The binder covers a mostly polar surface of a cupin from the Terrabacteria group: a loop rich in histidines, an acidic stretch of helix, and a few residues from neighbouring loops and a strand. It is a minibinder of 74 residues.

Target sequence: MTEPAPLSPPPILGADWSPAEPGVTRRLAARGQQLMAMQVRFERGARGARHDHPHEQLTLVLSGTFEFVLGDTRHTLHAGDSLSIPGGVPHEALAVSDGELLDMFTPVREDLVGP

Starting binder: SVDDRLYQSFYAVLQNKETGQRLPAMIKVRKDKNGNTSDKDIVRAAFAKVKRDNPDVDLDKMELVMVKEMRPAN

Predicted complex (target, then binder):
């Protein structure tokens, strides 16, 4: 028998945008106990540098066109498309146009938002 | 597995001191005969991994801002 989870912090509406990489800005959109969402805005031609992390990620293209490299496989994604990125898989992104992503993670990316 | 017996996995984050860009990386570091890992080896592995993933990165501008020990993959 489990107690109900404590109340999550309220959704972060209107959180400020901050620089992430050249031509890339992001903001925390929502944080729960086990899930987190970041909005990420790219200028045309901007890149999300190749990296990996243990967190599982789901990326939804909110607007624009992106080229993702997931491991060694290239994917072209348009608005409404999504990509699942298993934990530990290297990935990078190129904005083919101005665009915006919603990146969702489990567990919470404490390296980005603190404990 | 044998790999897990010889290596410890870490989650590392480098950050560019000038821009704040964070580059996370998963690394494996060889254990010594006592099952321990050296901090110098962890730092070296993190910088090497980020450079391999991003050959154009200027490592002189990067600092290691987080390291977390990870459970080995099954």
């Amino acid at each position: 028998m489990t107690e109900p989870a404590p109340l999550s912090p309220p959704p972060i509406l209107g959180a400020d945008w901050s620089p992430a990489e050249p031509g890339v800005t992001r903001r925390l959109a929502a944080r729960g106990q086990q899930l987190m969402a970041m909005q990420v805005r790219f200028e045309r031609g901007a890149r999300g540098a190749r990296h990996d992390h243990p967190h599982e990620q789901l990326t939804l293209v909110l607007s624009g066109t992106f080229e993702f490299v997931l491991g060694d496989t290239r994917h072209t994604l348009h608005a409404g498309d999504s990509l699942s990125i298993p934990g530990g898989v290297p990935h990078e992104a190129l904005a083919v146009s101005d665009g915006e992503l919603l990146d969702m993670f489990t567990p919470v990316r404490e390296d980005l938002v603190g404990p | 597995s044998v790999d897990d017996r010889l290596y410890q996995s870490f989650y590392a984050v480098l950050q560019n001191k000038e821009t704040g860009q964070r580059l996370p990386a998963m690394i494996k570091v060889r254990k010594d005969k006592n099952g321990n890992t050296s901090d110098k080896d962890i730092v070296r592995a993190a910088f090497a991994k980020v450079k391999r993933d991003n050959p154009d990165v200027d490592l002189d501008k990067m600092e290691l801002v987080m390291v977390k020990e990870m459970r080995p993959a099954n």

Every structure and effect described here comes from computational prediction, with nothing measured. Substitutions are always in the binder, and each variant is built on and compared with the reference, the best design so far.

## Variant 1

Binder V13 rests against target D111, and binder M70 against target P54. Is V13E+M70R likely to improve, impair or maintain binding?

Result: It likely impairs binding severely. No reliable bound arrangement emerges. A glutamate beside the target's D111 may be repelled, and arginine may suit the nonpolar proline ring poorly, but the two effects cannot be separated.

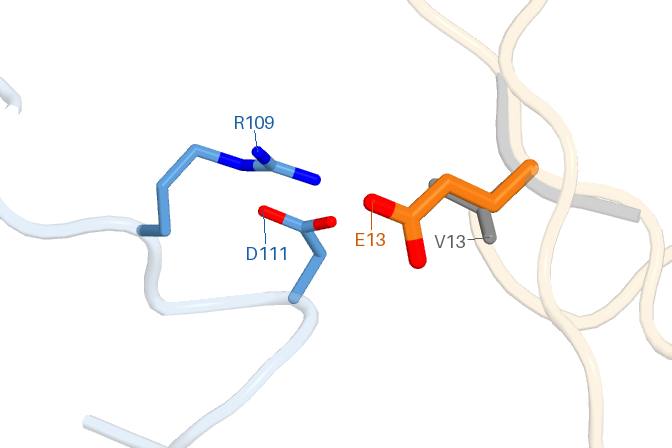
V13E overlaid on the reference pose near target R109 and D111, with the old side chain gray, the new one orange and target residues blue. Dashes in these pictures mark polar contacts in a single prediction; a bond that most other predictions lack is treated as absent in the text.

## Variant 2

On the binder's second strand, R22 hydrogen-bonds to the backbone of target D111, while M26 lies against target D52, H53 and P54. What is R22E+M26V likely to do to binding?

Result: Likely diminish it greatly. The binder's placement becomes uncertain. Glutamate cannot donate arginine's hydrogen bond and valine has less reach than methionine, so either could be responsible.

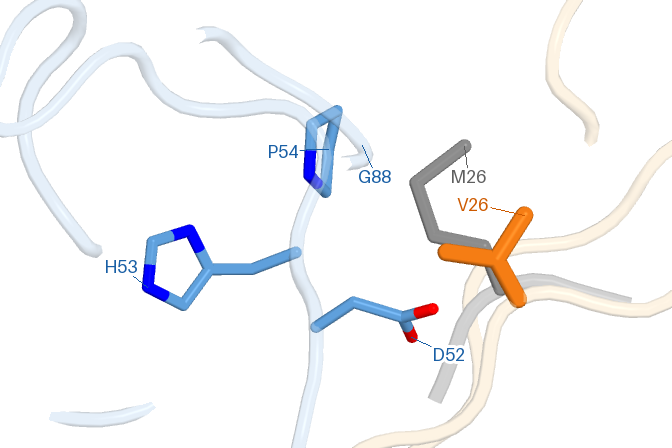
M26V overlaid on the reference pose beside target D52, H53, P54 and G88.

## Variant 3

M70, in a binder loop, touches target P54. Predict the effect of M70L on complex formation.

Result: Complex formation is predicted to be favoured, and M70L enters the reference. L70 keeps the proline contact, and binder M26 now also reaches target G88. Leucine may offer the ring a similarly nonpolar but less flexible partner.

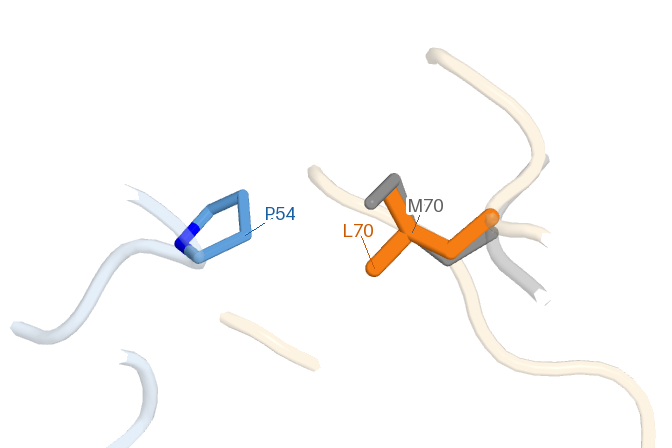
M70L beside target P54.

## Variant 4

Y11, on the binder's first strand, sits against target H53, P54, H55 and D111 and hydrogen-bonds to that aspartate. Is Y11H predicted to be the better binder?

Result: No, it is predicted to be far worse. The complex has no dependable geometry. Histidine's smaller, more polar ring probably cannot bridge the target's loop and helix as tyrosine does.

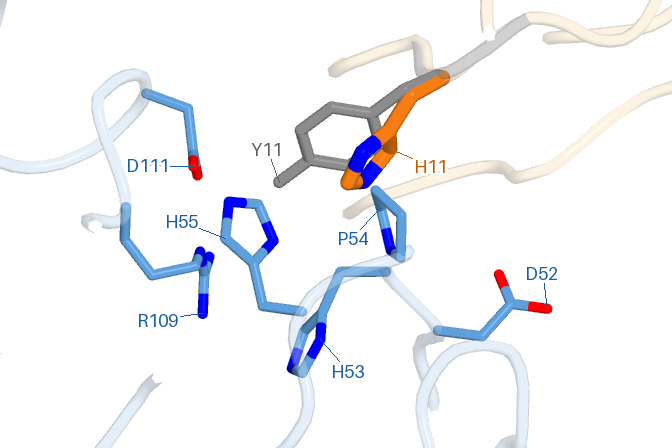
Y11H overlaid on the reference pose among target H53, P54, H55 and D111.

## Variant 5

Binder P24, on the second strand, contacts target H51, and binder M66, on the third, contacts target D111. What is the call on P24E+M66S: keep, cut or indifferent?

Result: Cut; predicted binding worsens sharply. The binder cannot be placed with confidence. Both substitutions remove nonpolar surface, and glutamate adds charge near an already acidic site, so there are several plausible causes.

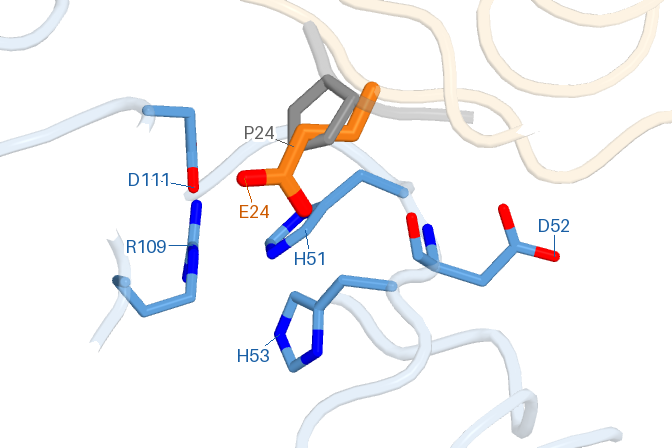
P24E overlaid on the reference pose near target H51, D52, H53 and D111.

## Variant 6

Binder Y11 spans the target's H53–H55 segment and D111. Which better describes Y11E: a stronger binder than the reference, or a weaker one?

Result: A much weaker one, by prediction. No trustworthy pose is found. Glutamate gives up the aromatic ring and probably puts a repelling charge where tyrosine donates a hydrogen bond to target D111.

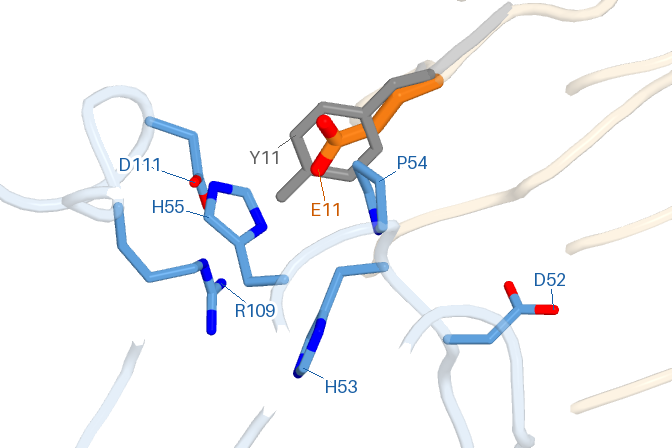
Y11E overlaid on the reference pose among target H53, P54, H55 and D111.

## Variant 7

Binder M26 touches target D52, H53, P54 and G88, while binder loop residue P72 makes no lasting contact. Estimate whether M26L+P72L improves, impairs or maintains binding.

Result: It likely impairs binding. L26 retains the same partners and L72 gains none, so the contacts leave the decline unexplained.

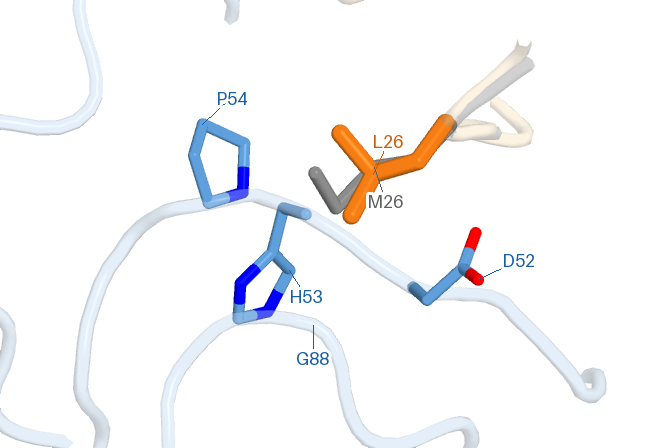
M26L beside target D52, H53, P54 and G88.

## Variant 8

Binder A25 and M26 both hydrogen-bond through their backbones to target D52, and the methionine lies across target D52–P54 and G88. What is A25I+M26I likely to do to binding?

Result: Likely enhance it, and both substitutions join M70L in the reference. The backbone bonds persist, and I26 still covers target D52–P54, though it loses G88. Isoleucine's branched side chain favours strand geometry and may steady this segment, but neither substitution can be credited alone.

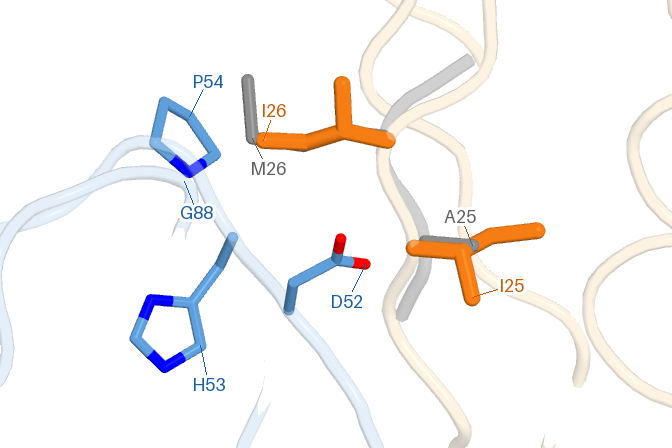
A25I+M26I beside target D52, H53, P54 and G88.

## Variant 9

L23, on the binder's second strand, only grazes target A49. Predict the effect of L23S on complex formation.

Result: Complex formation is predicted to be strongly disfavoured. S23 has no persistent target contact. Losing so slight a contact hardly explains the drop; leucine may instead help hold the binder's own strand in shape.

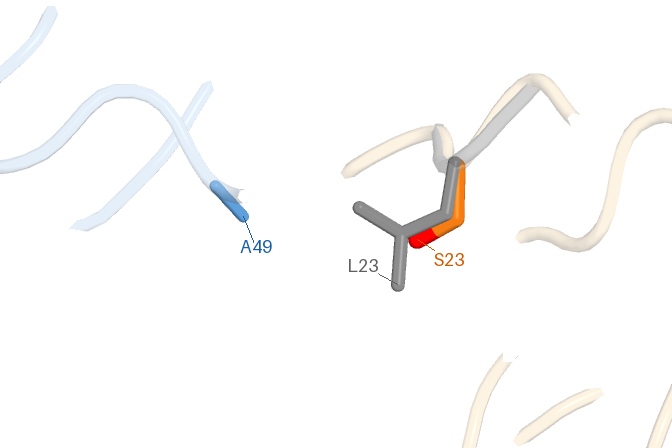
L23S near target A49.

## Variant 10

Binder R22 bonds to the backbone of target D111, and binder L70 leans on target P54. Is R22L+L70F predicted to be the better binder?

Result: No, it is predicted to be much worse. Its bound position is unresolved. Leucine cannot supply arginine's side-chain hydrogen bond, and phenylalanine may crowd the proline; either or both could matter.

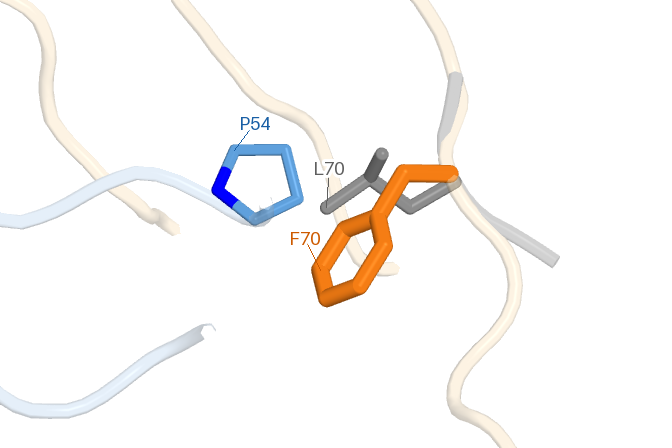
L70F overlaid on the reference pose beside target P54.

## Variant 11

In the current reference, binder Y11 hydrogen-bonds to target R109 as well as D111, while covering target H53–H55. Should Y11L be kept, cut or treated with indifference?

Result: Cut; predicted binding worsens. L11 still meets target H53, P54 and D111, but loses H55 and the hydrogen bonds. Leucine seems to replace part of tyrosine's packing and none of its polar role.

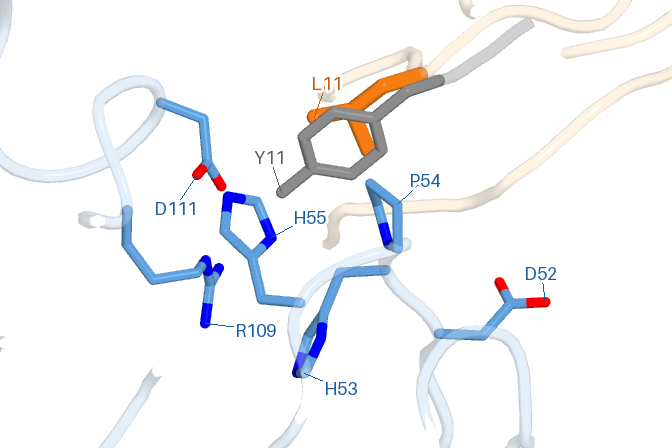
Y11L among target H53, P54, H55, R109 and D111.

## Variant 12

Binder Y11 bonds to target R109 and D111, and binder loop residue N54 to the backbone of target R50. Is Y11F+N54L a stronger or a weaker binder than the reference?

Result: It is expected to be far weaker. No convincing arrangement is predicted. Both substitutions remove hydrogen-bonding groups, which suggests a cause but does not isolate the tyrosine hydroxyl.

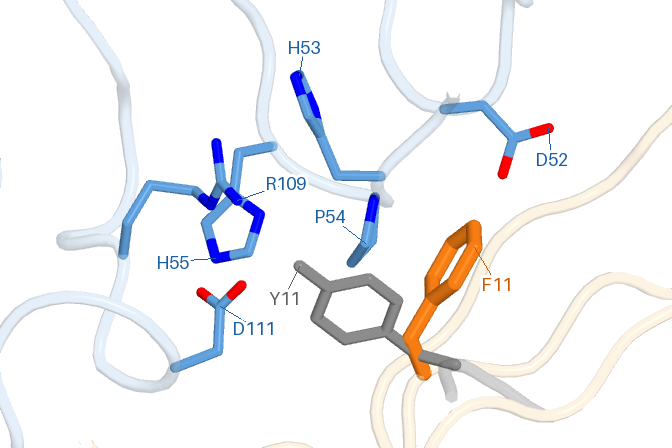
Y11F among target H53, P54, H55, R109 and D111.

## Variant 13

Binder M66 lies against D111 in the target's acidic helix. Estimate whether M66R improves, impairs or maintains binding.

Result: It likely impairs binding. R66 keeps that contact and forms a salt bridge with target E110, but binder Y11 loses its hydrogen bond to target R109. The new charge pair may not repay the disturbance to its neighbours.

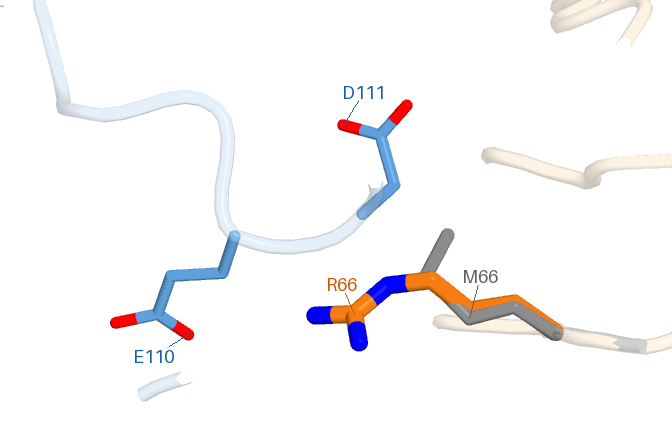
M66R beside target E110 and D111.

## Variant 14

Binder V13 and R22 both engage target D111, by packing and by a hydrogen bond to its backbone, respectively. What is V13I+R22W likely to do to binding?

Result: Likely diminish it greatly. The modelled complex is too uncertain to assign contacts. Added bulk or the lost hydrogen bond could be responsible. Every R22 replacement so far fares badly, though always alongside another substitution.

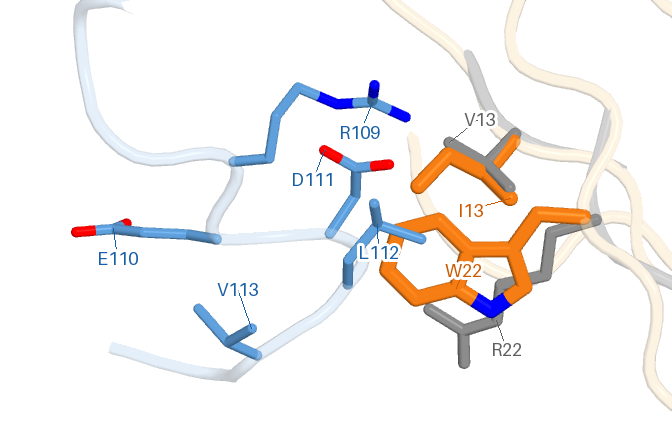
V13I+R22W overlaid on the reference pose beside target R109–V113.

## Variant 15

D53, on the binder's second helix, touches target R50 and lies close to target D52. Predict the effect of D53F on complex formation.

Result: Complex formation is predicted to be strongly favoured, and D53F is carried into the reference. F53 spreads across target R50, H51, D52 and P90. It probably both relieves repulsion between the aspartates and adds broad packing, since even charged residues offer carbon surfaces to a ring.

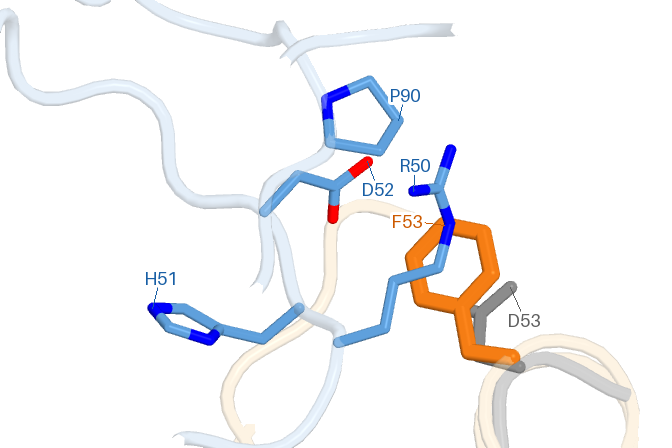
D53F among target R50, H51, D52 and P90.

## Variant 16

On that same binder helix, K49 forms a salt bridge with target D52, and F53 covers target R50–D52 and P90. Which better describes K49R+F53L: stronger than the reference, or weaker?

Result: Much weaker, by prediction. R49 preserves the salt bridge, while L53 reaches only target R50 and H51. The missing ring is the more evident explanation, although arginine may contribute.

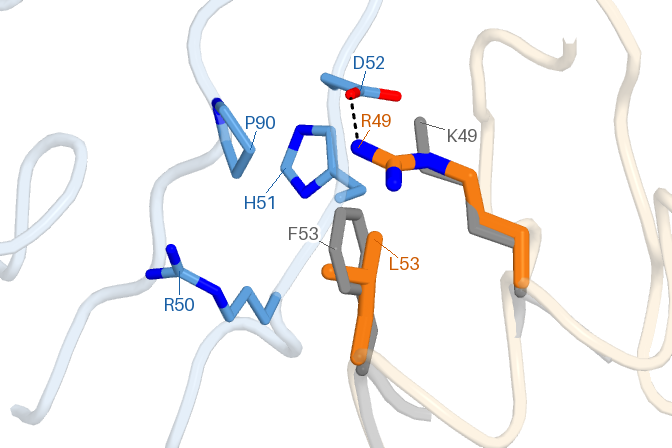
K49R+F53L among target R50, H51, D52 and P90.

## What the target wants

The best design overall is variant 15, which carries A25I+M26I+D53F+M70L and is predicted to bind far better than the start, with a confidently modelled interface.

Final binder: SVDDRLYQSFYAVLQNKETGQRLPIIIKVRKDKNGNTSDKDIVRAAFAKVKRFNPDVDLDKMELVMVKELRPAN

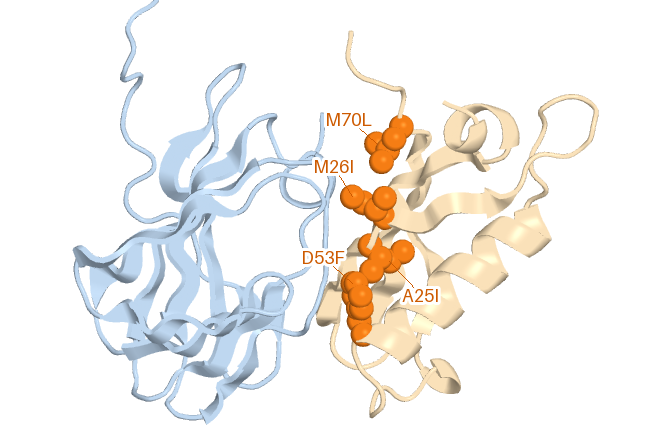
The final complex, with the target pale blue, the binder pale orange and side chains that differ from the start as orange spheres.

The predictions favour a binder strand whose backbone, at positions 24–26, hydrogen-bonds to target D52, with proline followed by a pair of isoleucines. Two binder aromatics support it: Y11 links the target's histidine loop to R109 and D111, and F53 covers target R50–D52 and P90. Leucine is preferred to methionine at binder position 70, against target P54.

The favoured design also keeps binder K49 paired with target D52, the hydrogen bonds of binder Q21, R22 and N54, and nonpolar V13 and M66 against target D111. Of these, only M66 is tested alone.

The predictions argue against smaller replacements for binder Y11, serine in place of L23 despite its marginal contact, and arginine at position 66 despite its salt bridge. They also suggest keeping acidic side chains away from target D52 and D111. On this polar surface, the predicted gains come from well-fitted nonpolar side chains that leave the existing hydrogen bonds intact.